# Substitutions in a minibinder against a sesame leucine-rich repeat domain

The binder covers the N-terminal end of a disease resistance R13L4/SHOC-2-like LRR domain-containing protein from Sesamum. This surface combines loops, a short helix and an exposed strand, with many hydrophobic side chains among them.

Target: MGLQGTIAREIGNLSFLAYLDLSNNSFTGLIPNEIGNLIRLHTLKMYYNKLSGHIPNNIGFLRKLERLSLTGNQLSGTLPLDICQHLPALEYLSLSFNELSGNIPTSISMCAKLKVLSLSYNSFSGCIPMAIGNLTQLQTSI

Starting 81-residue minibinder: MYVFRLYENDELIREVPLPELDRADLLSTFFSALLTFLAAEGIDASDLDGILTSDDDDSFTAYGRKPGGRKFKFTLTKEDD

Backbone model:
């Protein structure tokens, strides 16, 4: 059994963080909006926890973010429609094994540096956007 | 029990036992202790380049480094009773 409890809002006060990994624990509750205060963050990993609720739109404030992995949680709701417009450095997006729903947004093609896209085992609907074919650096998609 | 530790340049500077700490409060307590230390030492968090990881079921480690070579390590670990 991993670490427990929630991810406290005070995480946003740790403005020096460039790398944050709380993966493989039993954290519950929401990803706090204050995560968006960590503007130096290039890597955010919280995979294999029990996190719930939506992916906060404030993730879009993380302009240096290169790697985002939230795989293996209970996250719900839709992907933010403009997620890639705000994350120009993103190379790795892994959100598999959640409860995400709605369509995969066509704006996904704006993540021009994306090398890995993992969205499997969710509740997404609709077609995979044809715009994904424009991701010329993509090495893996599932 | 849990023990908060602070290292500067690999030297143990401060050790604070926390005998009444609940497992559910570990992350919030770690954040509070880390922020309290930075404030007490007059360290501007924006001057650090930092990493925070959970090492196992019962520990946290955070690293901070000031430009020019001073480095800090903060740990919260469960110790044998």
């Amino acid at each position: 059994m991993g670490l427990q409890g929630t991810i406290a809002r005070e995480i946003g006060n740790l403005s020096f963080l460039a790398y944050l990994d709380l993966s493989n624990n039993s954290f519950t509750g929401l990803i706090p909006n204050e995560i968006g205060n960590l503007i130096r963050l290039h890597t955010l990993k919280m995979y294999y926890n029990k996190l719930s609720g939506h992916i906060p739109n404030n993730i879009g404030f993380l302009r240096k973010l290169e790697r985002l992995s939230l795989t293996g949680n209970q996250l719900s709701g839709t992907l933010p429609l403009d997620i890639c417009q705000h994350l120009p450095a993103l190379e790795y997006l892994s959100l598999s094994f959640n409860e995400l729903s709605g369509n995969i947004p066509t704006s996904i093609s704006m993540c021009a540096k994306l090398k890995v896209l993992s969205l499997s085992y969710n509740s997404f609907s609709g077609c995979i956007p044809m715009a994904i074919g424009n991701l010329t650096q993509l090495q893996t998609s599932i | 029990m849990y023990v908060f530790r602070l290292y500067e340049n690999d030297e143990l500077i401060r050790e604070v036992p926390l005998p009444e700490l609940d497992r559910a409060d570990l992350l919030s307590t770690f954040f509070s202790a880390l922020l309290t230390f930075l404030a007490a030492e007059g360290i501007d968090a924006s001057d650090l380049d930092g990493i925070l990881t959970s090492d196992d079921d019962d520990s946290f480690t955070a690293y901070g480094r000031k430009p020019g070579g001073r480095k800090f390590k903060f740990t919260l670990t469960k110790e044998d009773d």

The binder lays its first helix against target I7, I11, L14 and F16, and pairs its third strand with the target strand from Y19 to D21. Every structure and outcome here is computed, not measured. Each round modifies the parent sequence, meaning the best design so far.

## Round 1

Given F31L, S54K and D56G, the model would expect diminished binding. In the parent, binder F31 rests on target A8, E10, I11 and L14, binder S54 hydrogen-bonds to target D21 and N25, and binder D56 only grazes target N25. The variant has no reliable placement, so the cause is unresolved. The starting design remains the parent.

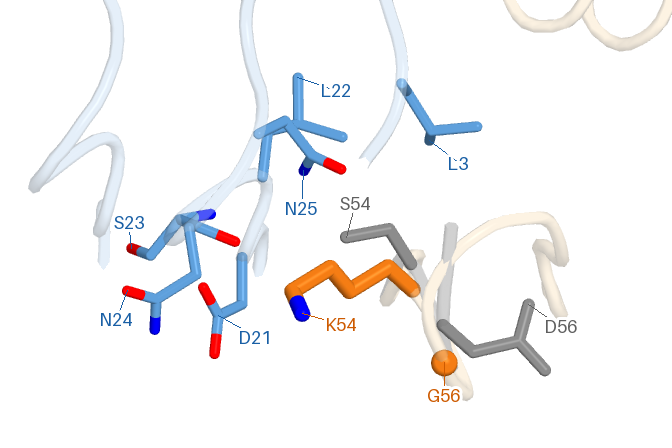
S54K and D56G near target D21 and N25, with old side chains in gray, new ones in orange and target residues in blue. Dashes in these pictures mark polar contacts in a single prediction; the text goes by what most predictions agree on, which may be fewer bonds.

## Round 2

My guess from the prediction is that L27R with D57N greatly weakens binding. Binder L27 sits against target I7, L22 and F27, while binder D57 has no lasting contact. The variant cannot be placed with confidence, but a charge in that hydrophobic patch is the likelier problem. The parent stays.

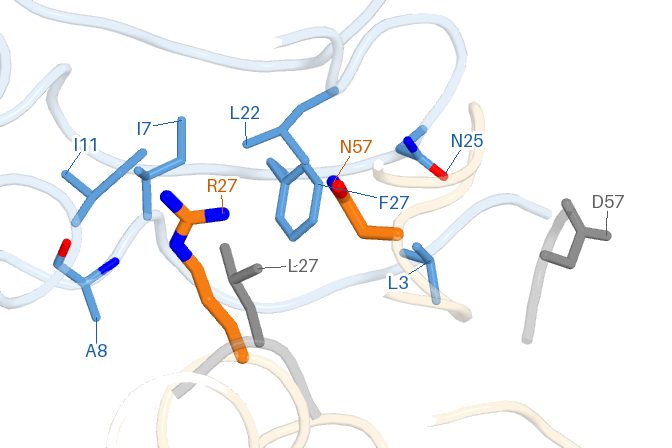
L27R and D57N, laid onto the earlier design's pose, with target I7, L22, N25 and F27.

## Round 3

When A24E, I51E and F60L are introduced into the parent sequence, predicted binding improves greatly. Binder L60 keeps target L3 but gives up the phenylalanine's contacts with target L22 and F27. Binder E51 still lies on target Y19, and binder E24 remains marginal. Binder D58 gains a hydrogen bond to the target G2 backbone, while binder G50 loses one to target Y19. These contacts do not readily explain so large a gain. All three substitutions carry forward.

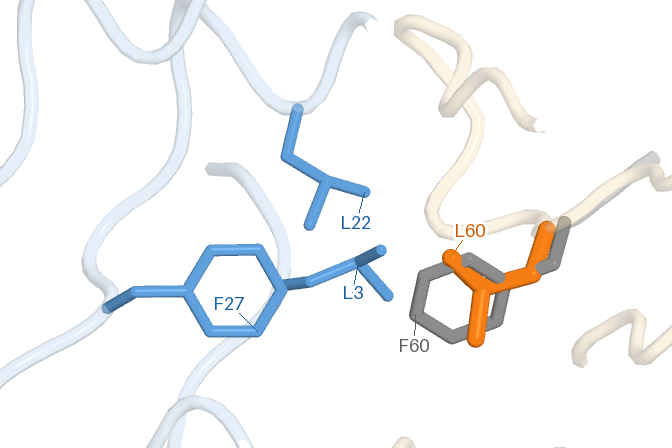
F60L with target L3, L22 and F27.

## Round 4

Incorporating T53R and S54L is predicted to reduce affinity sharply. Binder R53 rests on target Y19 as the threonine did. Binder L54 reaches target L3, L22 and N25, but the serine's backbone pairing with target D21 and hydrogen bond to target N25 disappear, as does the bond from binder D58 to target G2. Added packing apparently cannot replace these polar links, and the parent is kept.

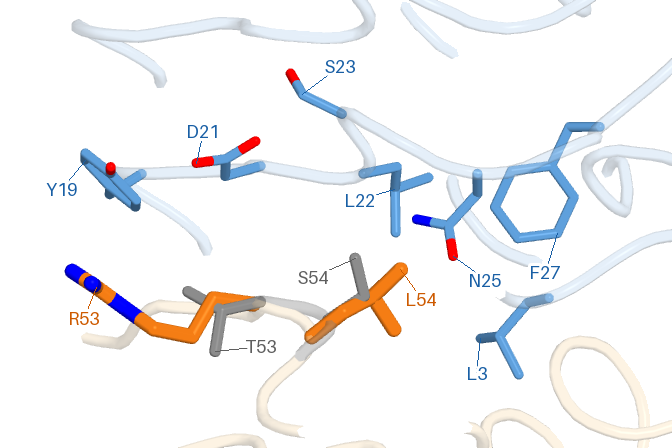
S54L and T53R with target L3, Y19, D21, L22 and N25.

## Round 5

E24L with E51D seems to enhance predicted affinity. Binder E24 only brushed target G5 and T6, whereas leucine settles against target Q4, plausibly covering the nonpolar part of its side chain. Binder D51 stays on target Y19, and binder R23 loses its hydrogen bond to target G2. The pair enters the parent sequence, with individual contributions unresolved.

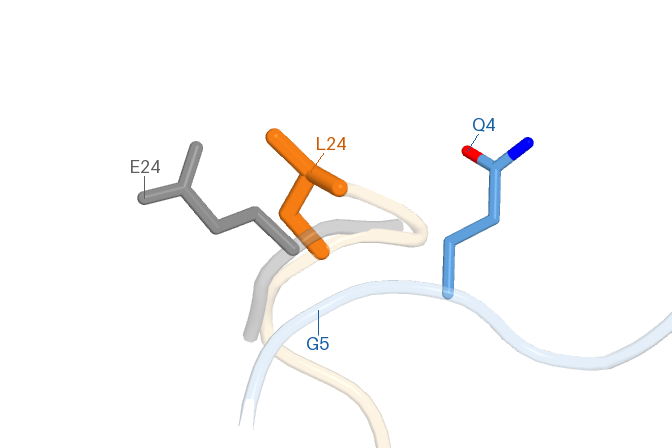
E24L with target Q4 and G5.

## Round 6

If you make L27R, F31W and G50S in this binder, predicted binding goes far down. No dependable pose emerges. Binder L27 and F31 had faced the hydrophobic surface around target I7 and I11, and binder G50 had paired with the backbone of target F16, A18 and Y19. Charge or extra bulk could disrupt any of these fits. The parent stands.

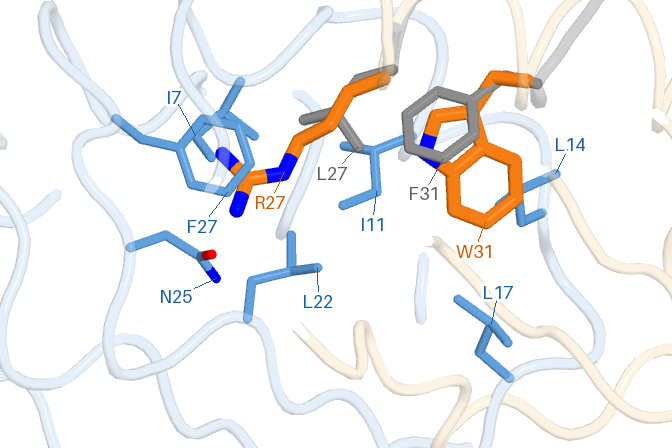
F31W and L27R, laid onto the earlier design's pose, with target I7, I11, L14 and F27.

## Round 7

Given S54V and R65I, the model would expect weaker binding. Binder position 65 has no persistent contact either way. Binder V54 preserves the pairing with target D21 and touches target L3 and L22, but has no hydroxyl to bond with target N25. That missing bond is a plausible cause, and neither substitution is retained.

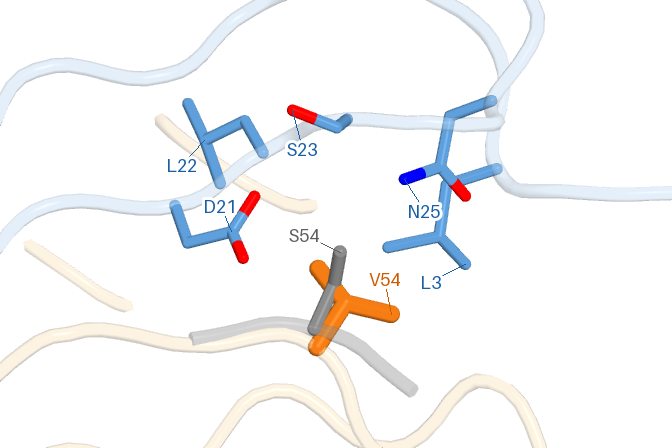
S54V with target L3, D21, L22 and N25.

## Round 8

My guess from the prediction is that F31I with S32R strengthens binding. Binder I31 keeps target E10, I11 and L14, releasing only target A8. Binder position 32, previously unengaged, now forms a salt bridge with target E10. Binder R23 also switches its hydrogen bond from target Q4 to G2. A compact hydrophobe beside a complementary charge may suit this target helix, though either could drive the gain. Both carry forward.

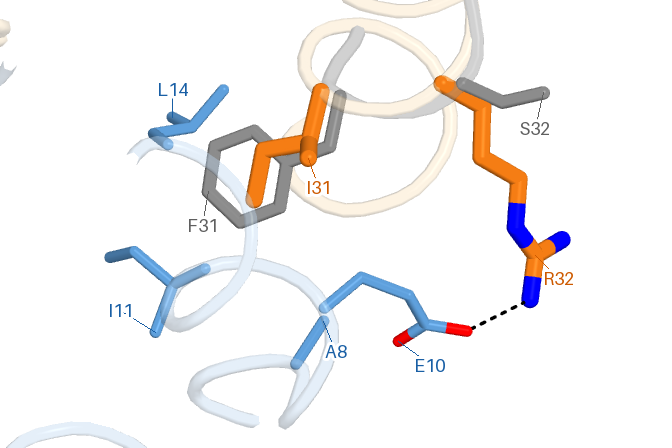
F31I and S32R with target A8, E10, I11 and L14.

## Round 9

When L27Y and L48Y enter the parent sequence, predicted binding declines steeply. Binder Y27 touches more of the target than leucine did, adding A8 and L22. Binder Y48 keeps its backbone bond to target R40 but leaves target F16. Binder L34 also leaves that ring as binder A45 and F72 move in, suggesting that the larger side chains disturb the fit. The parent is unchanged.

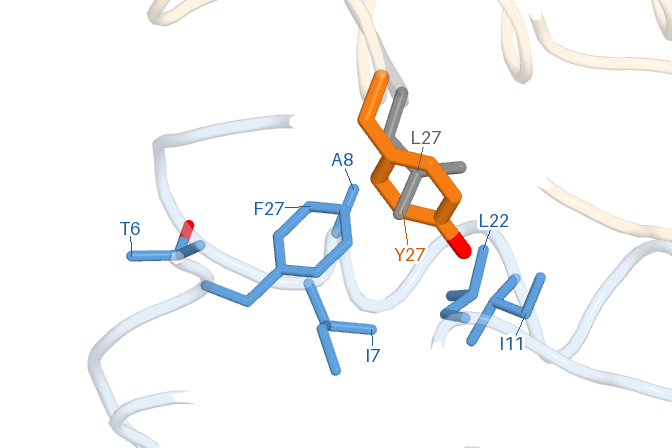
L27Y with target I7, A8, L22 and F27.

## Round 10

Incorporating L26I, D49I and D51Y is predicted to boost affinity. Binder I26 retains the contact with target L3. Binder D49 had only skimmed target F16, A18 and R40, while isoleucine lies against A18. Binder Y51 stays on target Y19, and binder S46 gains a backbone bond to target S15. Replacing two carboxylates with less polar groups may make this strand cheaper to bury. All three join the parent sequence.

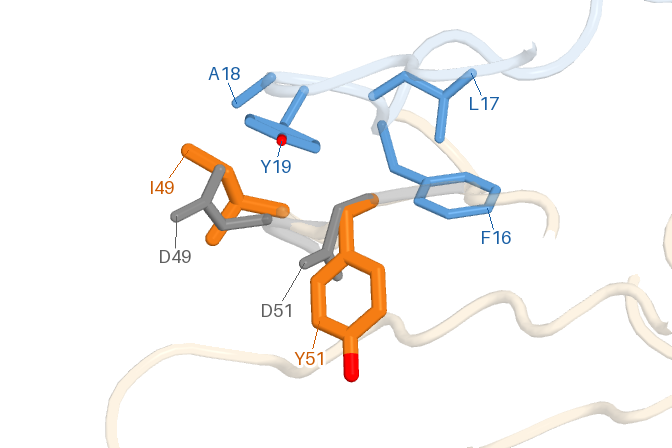
D51Y and D49I with target F16, A18 and Y19.

## Round 11

I26M with I31P seems to diminish predicted affinity greatly. Binder M26 still meets target L3, but binder P31 loses target I11. Proline lacks the backbone NH that a helix needs, so distortion is likely. Consistent with this, binder L24 and L34 lose target contacts while binder D25 finds target T6. The parent is retained.

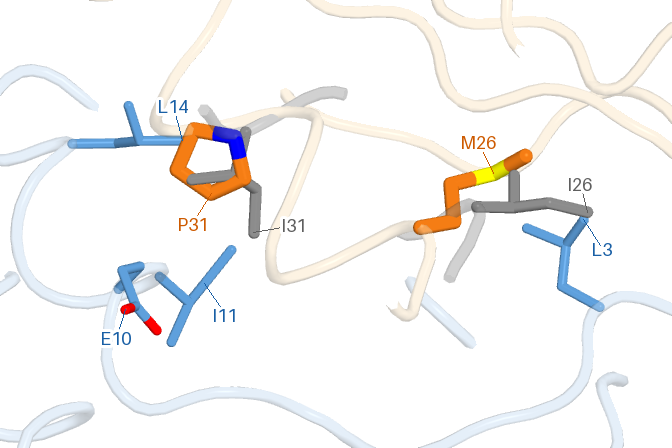
I31P and I26M with target L3, E10, I11 and L14.

## Round 12

If you make S46E, L52Y and T53K, predicted binding drops a long way. Binder Y52 loses leucine's packing on target L17, L20 and L22, along with the backbone pairing to target D21. Binder K53 moves from target Y19 to D21, and binder E46 loses the bond to target S15. Tyrosine may be too large for the leucine cluster. None is adopted.

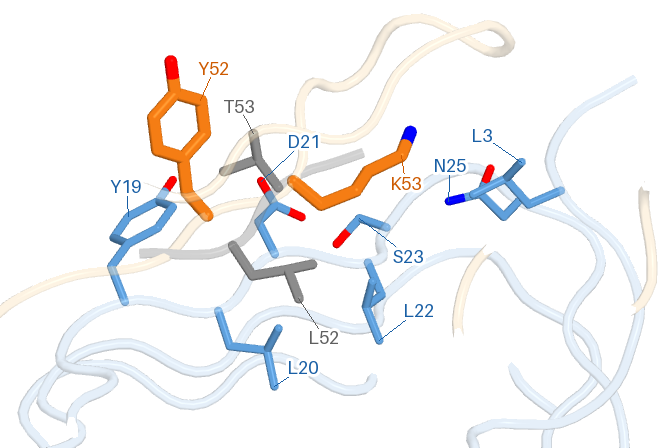
L52Y and T53K with target Y19, L20, D21 and L22.

## Round 13

Given L27M, A45F and L52I, the model would expect reduced binding. Binder M27 adds target A8 and I11, and binder F45 goes from glancing contact to lying on target F16, which binder L34 vacates. Binder I52 preserves the strand pairing but no longer reaches target L22. The new contacts apparently fail to offset the losses, so the parent stays.

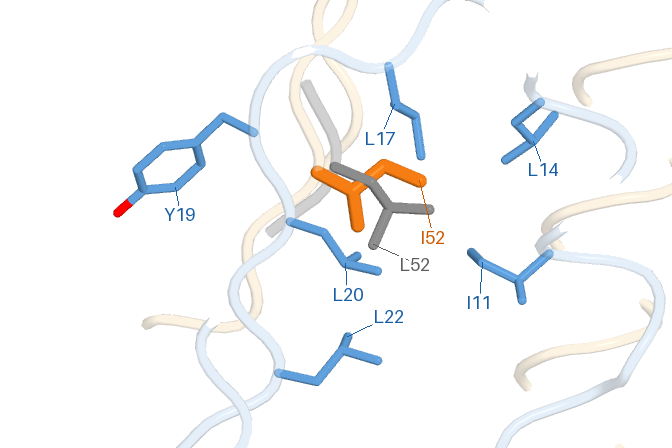
L52I with target L17, Y19, L20 and L22.

## Round 14

My guess from the prediction is that I26W with L52Y severely weakens binding. The substitutions put large rings where binder I26 met target L3 and binder L52 met target L17, L20 and L22. Crowding is plausible, particularly after round 12, but no trustworthy pose is available to show it. The parent holds.

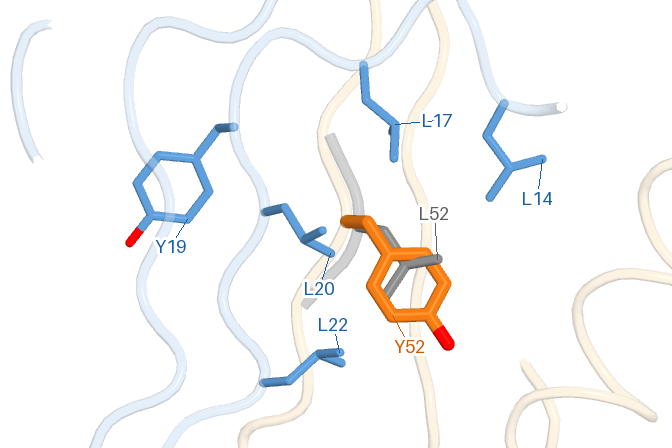
L52Y with target L17, Y19, L20 and L22.

## Round 15

When L48Y and S54M are introduced, predicted binding declines. Binder Y48 again lets go of target F16. Binder M54 touches target L3 and N25 but forfeits serine's hydrogen bonds to target D21 and N25. Both changes echo earlier losses, and either may be responsible. The parent is kept.

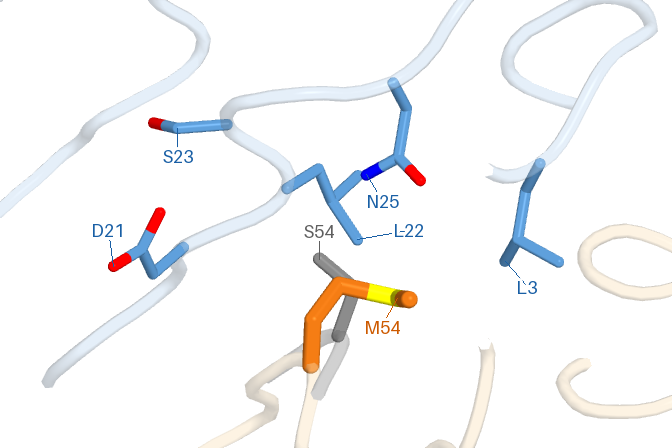
S54M with target L3, D21, L22 and N25.

## Round 16

Incorporating L38N, A45L and Y51V is predicted to reduce affinity. Binder position 38 loses its faint contact with target F16, and binder position 45 remains peripheral. The pose shifts, and binder V51 leaves the side chain of target Y19 to pack on target L17 and L20 and pair with Y19 and D21. That was binder L52's role, suggesting the strand has slipped by one residue. The parent stands.

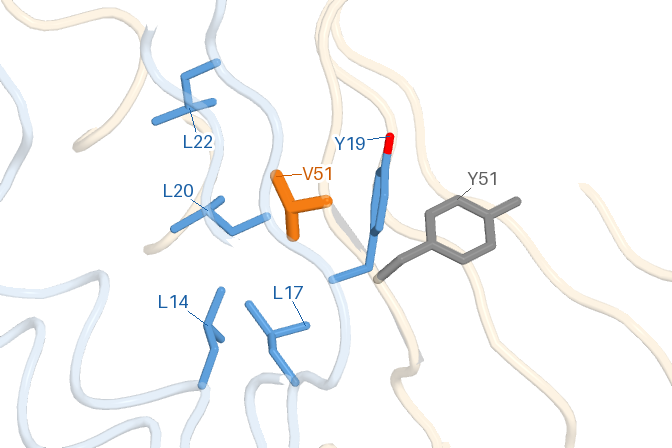
Y51V with target L17, Y19 and L20.

## Round 17

L21V with I49D seems to diminish predicted affinity. Binder position 21 stays clear of the interface. Restoring aspartate at binder position 49 reduces the packing on target A18 to a light touch, and the bond from binder S46 to target S15 disappears. This supports a role for I49 in round 10, although L21V could act indirectly. The parent is unchanged.

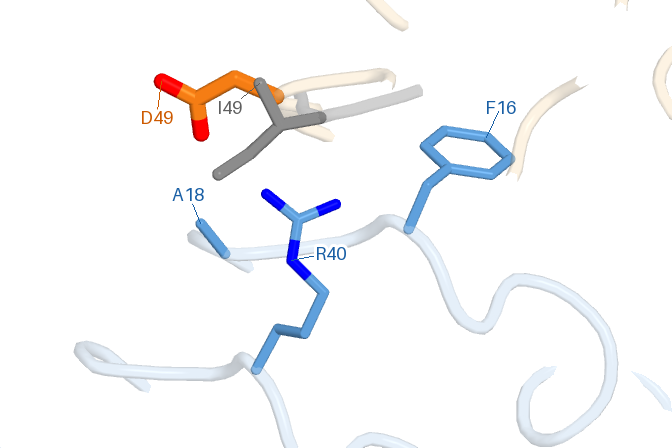
I49D with target F16, A18 and R40.

## Round 18

If you make L27A, A45K and L52G, predicted binding goes down. Binder A27 and G52 hardly reach the target, surrendering the leucines' packing on target I7, L17, L20, L22 and F27, and the pose shifts. Binder K45 gains a hydrogen bond to the target N13 backbone, which apparently cannot compensate for two lost anchors. The parent is retained.

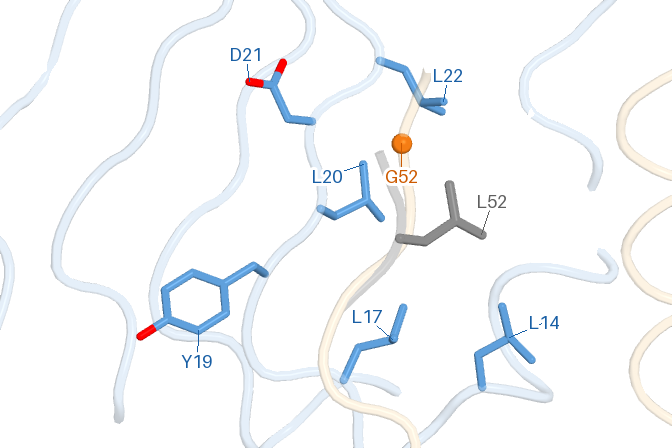
L52G with target L17, Y19, L20, D21 and L22.

## What this target wants

The best design comes from round 10. It has a confidently modelled interface and far better predicted binding than the start, from which it differs by A24L, L26I, F31I, S32R, D49I, I51Y and F60L.

Final sequence: MYVFRLYENDELIREVPLPELDRLDILSTFIRALLTFLAAEGIDASDLIGYLTSDDDDSLTAYGRKPGGRKFKFTLTKEDD

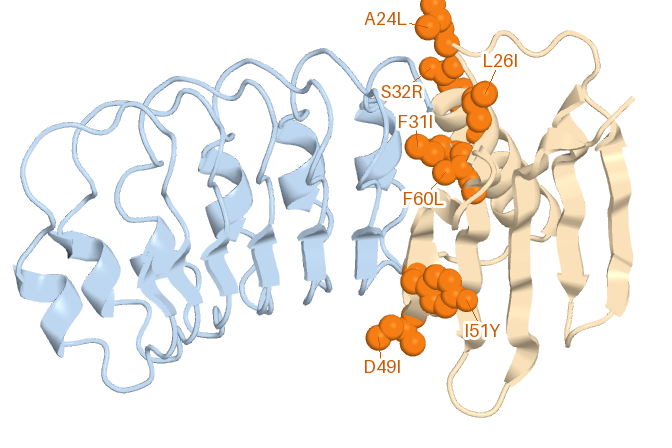
The final complex, with the target in pale blue, the binder in pale orange and side chains that differ from the start as orange spheres.

Substitutions always came in groups, so single-position preferences are inferences. The predictions favor medium-sized aliphatic side chains at the core: binder L27 against target I7, L22 and F27, binder I31 against target I11 and L14, and binder L52 against target L17, L20 and L22. Binder L34 and L48 cover target F16, while binder I26 and L60 cover target L3.

Along the paired strand, they favor binder I49 over target A18 and serine at binder position 54, which keeps hydrogen bonds to both target D21 and N25. Binder position 51 accepts varied chemistry over target Y19, ending as tyrosine. At the rim, binder L24 and R32 accompany gains, although the R32 salt bridge is not among the final design's listed contacts.

The predictions argue against arginine at binder position 27, proline at 31, tyrosine at 27, 48 or 52, and larger replacements for serine at 54. They also disfavor stripping back both anchoring leucines, L27 and L52. Extra contacts count for little when they cost the existing packing or strand pairing.